# Antibody Fv variants against a Marinobacter plasmid stabilization system protein

The target is a plasmid stabilization system protein from Marinobacter.

Target sequence: MHPLWKVEFSQKASSDFDDIILHTAENFGQHQAERYSRLIANCIKELSEYGPLHPLARNRPELIACAQSMRIQRQGQRAKHIVFFTAVTAPTTQKILILRLLHESMDFGEHL

Starting Fv, with VH and VL each numbered sequentially: VH: EVTLKESGPALVKPTQTLTLTCTFSGFSLSFGVLSVGWIRQPPGKALEWLANIFFEFIISYNPSLKNRLTISKDTSKNQVVLTMTNMDPVDTATYYCARVYKQGFDVWGQGTMVTVSS VL: DIQMTQSPSSLSASVGDRVTITCLASEDIDNTVAWYQQKPGKAPKLLIYAATKLASGVPSRFSGSGSGTDYTLTISSLQPEDFATYYCQQSHNFLLTFGGGTKVEIK

Computed backbone of the complex, before any changes:
């Protein structure tokens, strides 16, 4: 069975995405920005399919209680950005709440 | 540079389903991932948010309307489609699509007036 | 849902006046506030995002402030083109809510 988790994007996470893609376009060109946007989308779609038990998900209780992270990657090739999320499991609801998309160099606690 | 345009019927009968299409175009067309929302405004009244879509699968609906709304995105056509079932005269409004960029709706379509009457 | 109470619902002012419009959120929204200007027959235009950040092409007489539940849009010296209706909008917790609007009229 492969239940889908409903993914929700905070406005801050949406803004993070926009900043990442703009930065990529400015520094590496429009084609790379489109490719990277698809990589991010595919990783989040995998997260929606696997839920909080995704093989690449890691618990981050030192940052926020019940927070998890997942690095953006393709076939083991790691990208620079990390998805931060929480999972909500209620009797009738399975949700992944995307909190932030942060560059690996950032102080995560300061941005969460 | 990015422009959005709403299209759909100007007149809908009560109980019918409204289908609106937002077509986006502009200088940055190859970014095939835009975050788009729908907002309506009854004549002389406040703005009311309906739905947002980010990528093809991250969707949020206004809770008071969620059973009547479906939003979808076709990136290959640069289109976002909103359907709203069981239309009623109180749903008469101007319907806007708008791009979500950073923390706001920064580019709006011109809007399309939809009248619901017998 | 997070409710946004916008006040006043209307006001009259003269060119050159300082105008202040407020929005009160029903809970802390962590600066996830945008402000829009709308003229009759036109689509809204984004003025301020993230509570304080000026959108591209918006004159510097517009500013946003506030934190927590209380947010304010200020026009430091009202110009003839600023007579319009203004809306706040919150986007905290994955759902969006607009305020009821403030109509700014010429005195």

All structures and binding changes described here are computational predictions, with no laboratory measurement behind them.

## 1. VH p.Gly32Tyr

The VH p.Gly32Tyr mutant ranks about level with the starting design and is not kept. Gly32, in CDR-H1, only grazes target Glu34, whereas the tyrosine reaches target Ala41. There appears to be room for a ring here, but the added contact brings no predicted benefit.

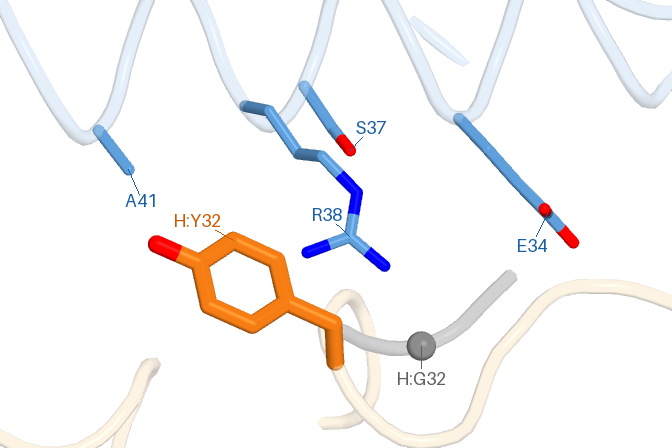
VH p.Gly32Tyr, with the old residue in gray, the new one in orange and target Glu34, Ser37, Arg38 and Ala41 in blue. Here and below, any dashes link polar atoms that lie close in one sampled model; some don't hold up in repeat predictions, and the text doesn't count them.

## 2. VH p.Phe55Leu/p.Ser60Thr

VH p.Phe55Leu/p.Ser60Thr ranks far lower than the starting design. Phe55, in CDR-H2, rests against target Phe17 and Ala41, while VH Ser60 has no consistent contact. The mutant cannot be placed reliably on the target, so its contacts are unknown. Losing the ring from a hydrophobic patch is a plausible cause, but the two mutations are not separated here.

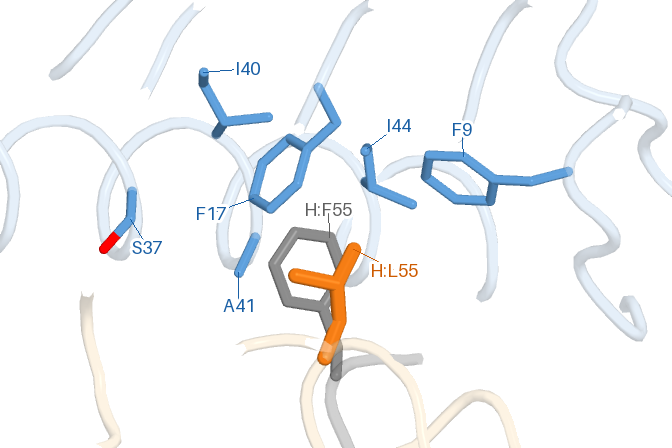
VH p.Phe55Leu beside target Phe9, Phe17, Ala41 and Ile44.

## 3. VH p.Phe55Leu/VL p.Phe94Tyr

Together, VH p.Phe55Leu/VL p.Phe94Tyr are predicted to destabilize the complex, so the starting design stays. VH Leu55 retains target Ala41 but loses Phe17. In CDR-L3, Phe94 lies across target Glu8, Phe9, Ser10 and Leu97, while the tyrosine engages only Glu8, adding a hydrogen bond to it.

VL Thr32 and Ser91 gain contacts with target Gln11, but the salt bridge from VL Asp30 to target Lys12 disappears, as does the contact between VH Ile58 and target Glu8. Either mutation could account for the decline.

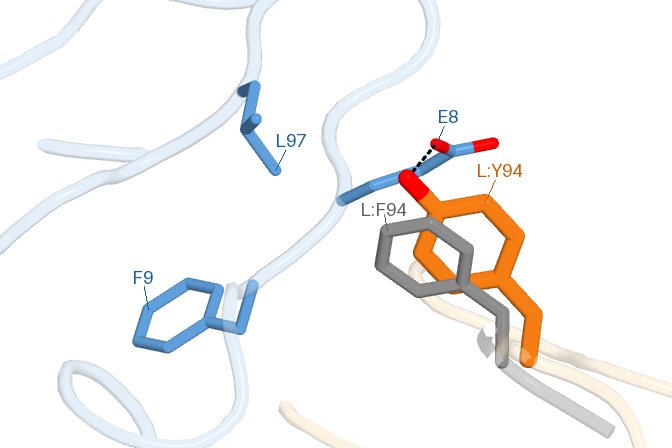
VL p.Phe94Tyr near target Glu8, Phe9 and Leu97, with the old binder superposed on the new pose.

## 4. VL p.Phe94Val/p.Leu96His

VL p.Phe94Val/p.Leu96His ranks higher and becomes the best design so far. Of the four target residues under the phenylalanine, Val94 keeps only Glu8. His96, like the leucine before it, just brushes target Gln11.

Elsewhere, VL Ser91 gains a hydrogen bond to target Gln11 and VH Ser30 meets target Glu34, while VH Ile58 leaves target Glu8. A less bulky CDR-L3 may let the Fv settle differently, although neither mutation can be credited alone.

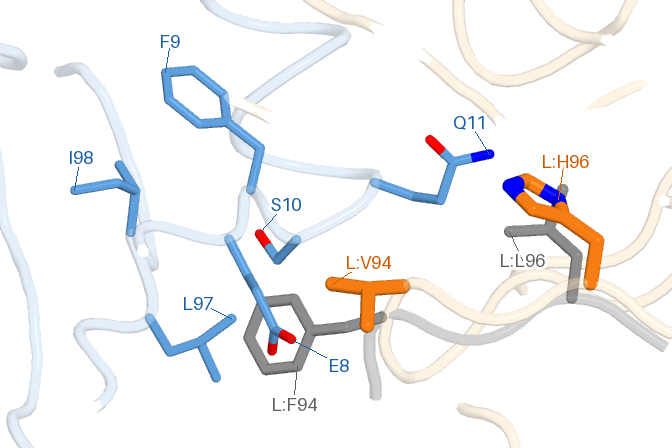
VL p.Phe94Val/p.Leu96His with target Glu8, Phe9, Ser10, Gln11 and Leu97.

## 5. VH p.Phe55Arg/VL p.Asp30Pro

With VH p.Phe55Arg/VL p.Asp30Pro, the design ranks far lower, and both mutations are dropped. No reliable binding pose emerges. The arginine brings a charge to a position that faced hydrophobic target Phe17 and Ala41. The proline removes the CDR-L1 carboxylate that paired with target Lys12 and also constrains the backbone. Both changes could be costly.

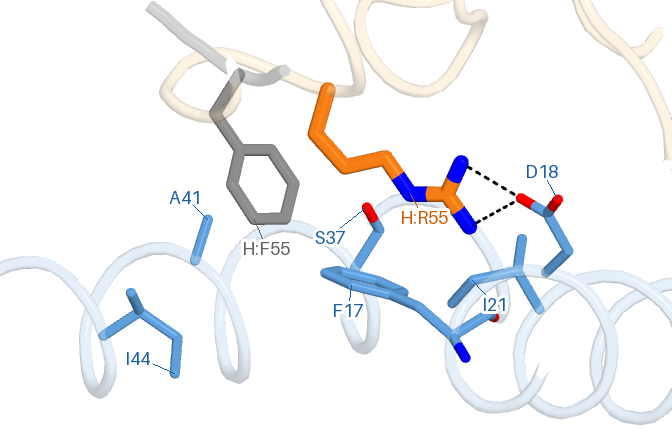
VH p.Phe55Arg among target Phe17, Asp18, Ile21, Ala41 and Ile44.

## 6. VH p.Gln103Ile/VL p.Val94Ile

The VH p.Gln103Ile/VL p.Val94Ile mutant ranks lower than the best design so far. Gln103, in CDR-H3, touches target Gln11 and Ser15, but the isoleucine reaches only Gln11. VL Ile94 sits against target Glu8 just as the valine does. Glutamine may suit its two polar neighbors better, though a cost from the VL mutation cannot be excluded.

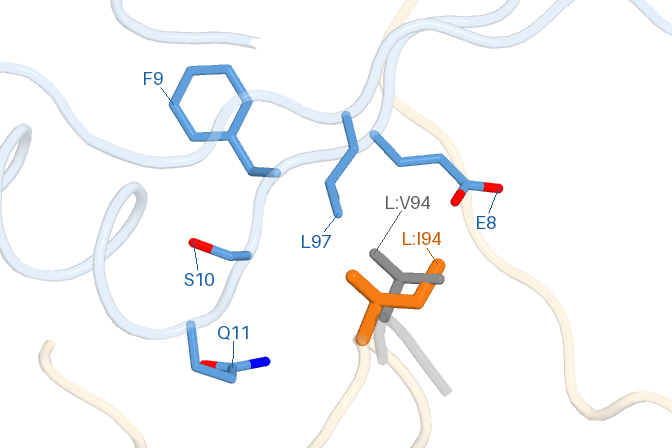
VL p.Val94Ile next to target Glu8, Phe9, Ser10, Gln11 and Leu97.

## 7. VH p.Phe31Val

VH p.Phe31Val is predicted to stabilize the complex and is carried forward. Although Phe31 contacts target Ala25, Gln30 and Ala33 in the starting design, it has no persistent partner once the two VL mutations are present. The valine has none either.

The differences lie around it in CDR-H1. VH Ser28 now meets target Gln30, VH Val33 meets target Glu34, and VH Ser30 exchanges its packing against that glutamate for a backbone hydrogen bond. Removing an unengaged ring may help the loop lie along the target helix.

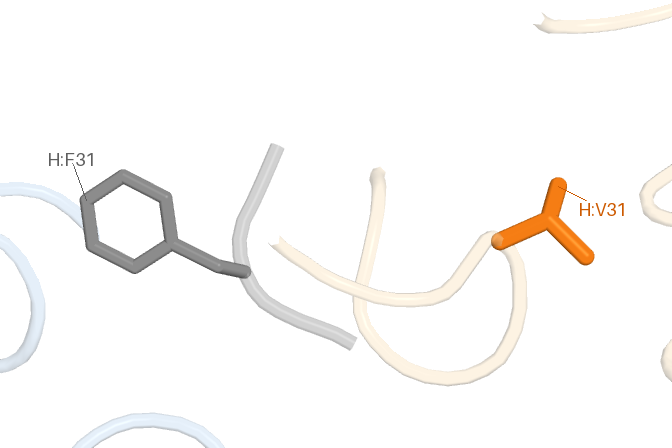
VH p.Phe31Val, with the old binder superposed on the new pose and no target residue near enough to draw.

## 8. VH p.Phe55Leu

On its own, VH p.Phe55Leu ranks lower and is set aside. The leucine still touches target Phe17 and Ala41, but VH Ser28 loses a hydrogen bond to target Gln30 and VH Val33 loses target Glu34. This mutant isolates the cost of leucine and suggests that hydrophobicity is not enough. The broad, flat ring probably fills the site better and helps position the neighboring loop.

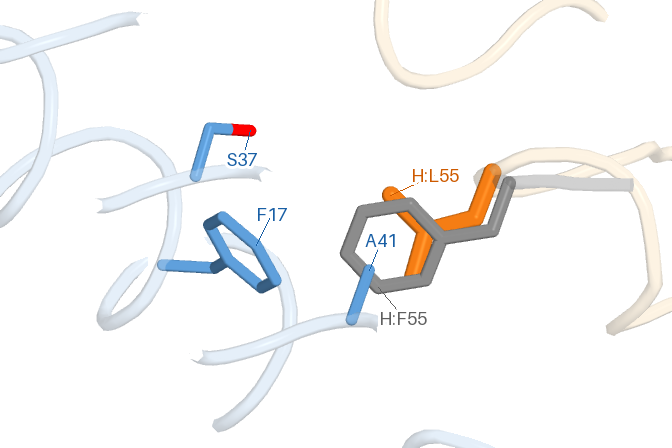
VH p.Phe55Leu with target Phe17, Ser37 and Ala41.

## 9. VH p.Tyr101Ser

The mutation VH p.Tyr101Ser is predicted to destabilize the complex, so the tyrosine stays. Tyr101 lies against target Asp18, which the short serine scarcely reaches. Further along CDR-H3, Lys102 gains target Ser15 while Gln103 loses target Gln11. The ring seems to provide both contact surface and support for the loop.

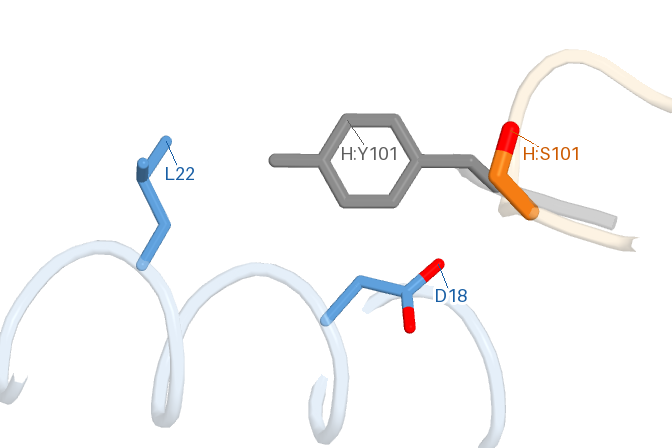
VH p.Tyr101Ser near target Asp18 and Leu22.

## 10. VH p.Leu29Ile

VH p.Leu29Ile ranks below the best design so far. Leu29 nestles against target Ala33 and Glu34, whereas the isoleucine only skims these two, along with target Ile21 and Gln30. VH Val33 also loses target Glu34. Since the two side chains are isomers, shape is the likely reason: branching next to the backbone may fit this helix surface less well.

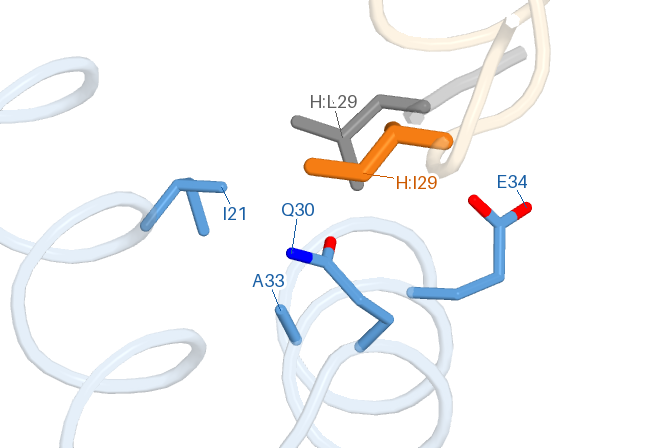
VH p.Leu29Ile beside target Ile21, Gln30, Ala33 and Glu34.

## 11. VH p.Phe57Met

VH p.Phe57Met is predicted to destabilize the complex severely and is not adopted. Phe57 covers target Ile44 and Lys45, and the methionine mutant has no dependable pose to compare. A rigid ring can shield both an isoleucine and the aliphatic stem of a lysine, which a narrow, flexible methionine may fail to do.

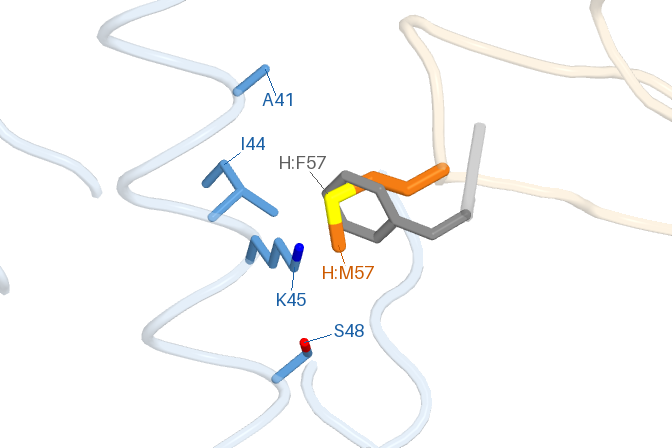
VH p.Phe57Met with target Ala41, Ile44, Lys45 and Ser48.

## 12. VH p.Phe54Val

The VH p.Phe54Val mutant ranks far lower than the best design so far. Phe54 sits against target Phe9 and Phe17, while the valine makes no lasting contact and is probably too short. The losses extend into CDR-H1, where Leu29 leaves target Ala33 and Glu34, and Ser30 loses its backbone hydrogen bond to target Glu34.

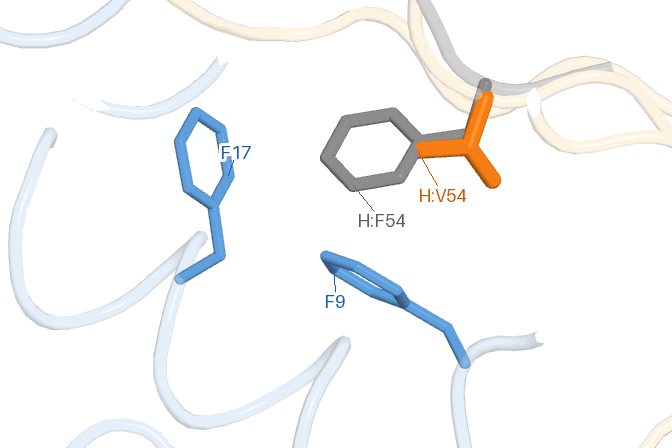
VH p.Phe54Val next to target Phe9 and Phe17.

## 13. VH p.Phe55Leu/p.Val100Ile

The pair VH p.Phe55Leu/p.Val100Ile ranks lower and is discarded. Leu55 holds on to target Ala41 but not Phe17, and VH position 100 only grazes target Asp18 with either side chain. VH Leu29 loses target Ala33, and VH Val33 loses target Glu34. The result resembles that of Leu55 alone, with no sign that Ile100 compensates.

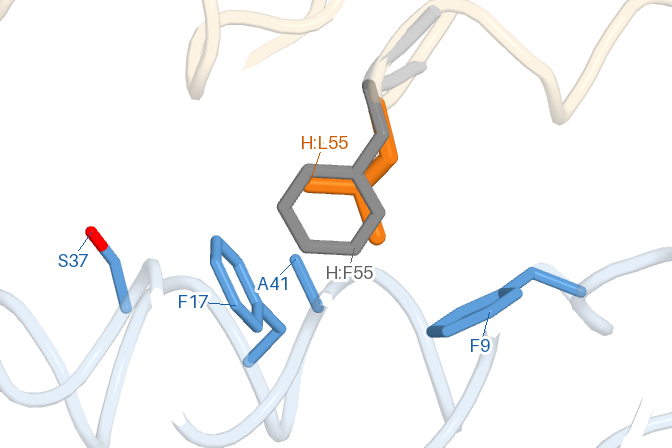
VH p.Phe55Leu among target Phe9, Phe17, Ser37 and Ala41.

## 14. VH p.Phe54Ile/p.Tyr101Glu

VH p.Phe54Ile/p.Tyr101Glu is predicted to destabilize the complex greatly, and neither mutation is kept. Ile54 reaches target Phe9 but misses Phe17. Glu101 remains against target Asp18, as the tyrosine does, bringing two negative charges together. In CDR-H1, Ser28 loses target Gln30 and Leu29 loses target Ala33. Insufficient reach and charge repulsion may both contribute.

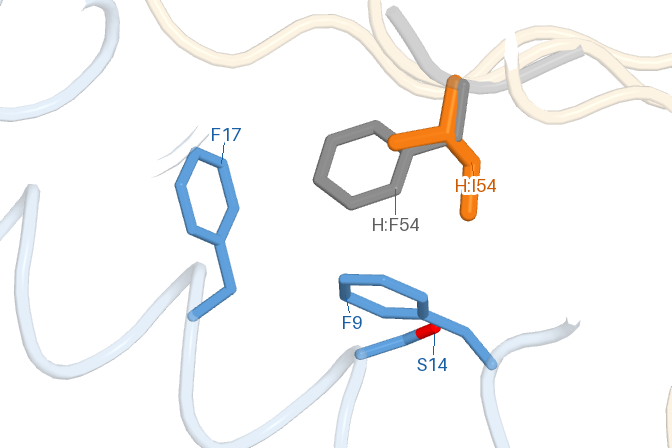
VH p.Phe54Ile near target Phe9, Ser14 and Phe17.

## 15. VH p.Phe54Arg

VH p.Phe54Arg ranks higher, making it the best design so far. The arginine preserves the packing against target Phe9 and Phe17. It adds hydrogen bonds to the backbone and side chain of target Ser14, plus a salt bridge to target Asp18.

The site is aromatic with a polar, acidic edge, and arginine seems to suit both parts through its long aliphatic stem and charged tip. Meanwhile, VH Val33 shifts from target Glu34 to Phe17, VH Ile58 regains target Glu8, and VL Thr32 meets target Lys12.

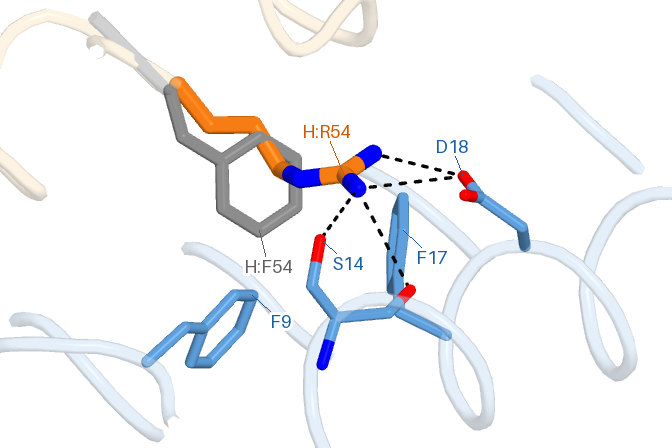
VH p.Phe54Arg with target Phe9, Ser14, Phe17 and Asp18.

## 16. VH p.Val33Ile

VH p.Val33Ile leaves the ranking essentially unchanged, so the valine stays. Both side chains contact target Phe17 and Ser37. The extra carbon appears to fit but finds no new partner.

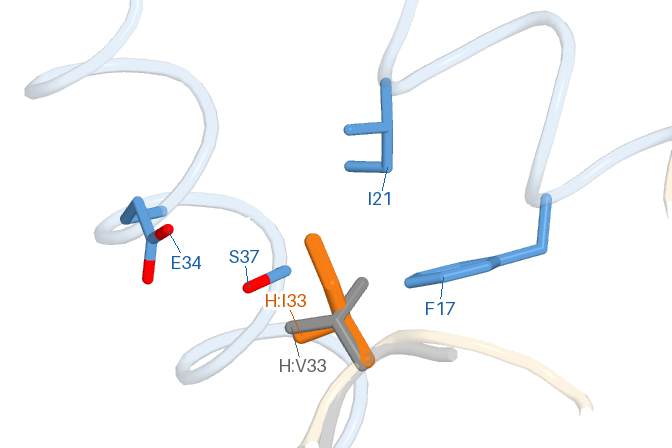
VH p.Val33Ile beside target Phe17, Ile21, Glu34 and Ser37.

## Best design overall

Mutant 15 is the best design and ranks far higher than the start, with a confidently predicted interface. It carries VH p.Phe31Val/p.Phe54Arg and VL p.Phe94Val/p.Leu96His.

Final sequence: VH: EVTLKESGPALVKPTQTLTLTCTFSGFSLSVGVLSVGWIRQPPGKALEWLANIRFEFIISYNPSLKNRLTISKDTSKNQVVLTMTNMDPVDTATYYCARVYKQGFDVWGQGTMVTVSS VL: DIQMTQSPSSLSASVGDRVTITCLASEDIDNTVAWYQQKPGKAPKLLIYAATKLASGVPSRFSGSGSGTDYTLTISSLQPEDFATYYCQQSHNVLHTFGGGTKVEIK

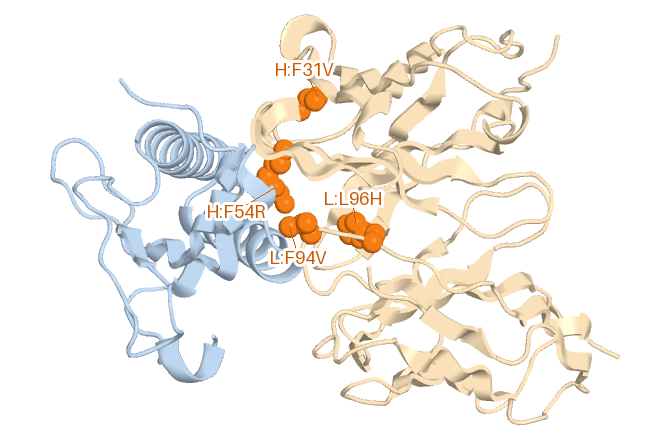
The final complex, with the target in pale blue, the Fv in pale orange and the side chains that differ from the start as orange spheres.

## What this target wants from a binder

The predictions favor an interface built around CDR-H2. VH position 54 needs enough reach to meet target Phe9 and Phe17, and does best as arginine, which also engages target Ser14 and Asp18. Aromatic rings are favored at VH 55, against target Phe17 and Ala41, and at VH 57, against target Ile44 and Lys45. VH Ile58, never varied, covers the target strand from Val7 to Phe9.

Around this core, the favored design keeps VH Tyr101 against target Asp18 and polar VH Gln103 beside target Gln11 and Ser15. It pairs VH Lys102 with target Asp19 and VL Asp30 with target Lys12. CDR-H1 does better with leucine at 29 and valine at 31, while VL Val94 and His96 are supported only as a pair.

The predictions argue against short, branched residues at VH 54, leucine at VH 55, methionine at VH 57, serine at VH 101 and isoleucine at VH 29. Arginine at VH 55 and glutamate at VH 101 also look unfavorable, though each appears only in a double mutant. Added bulk at VH 32 or 33 is tolerated but gives no predicted gain.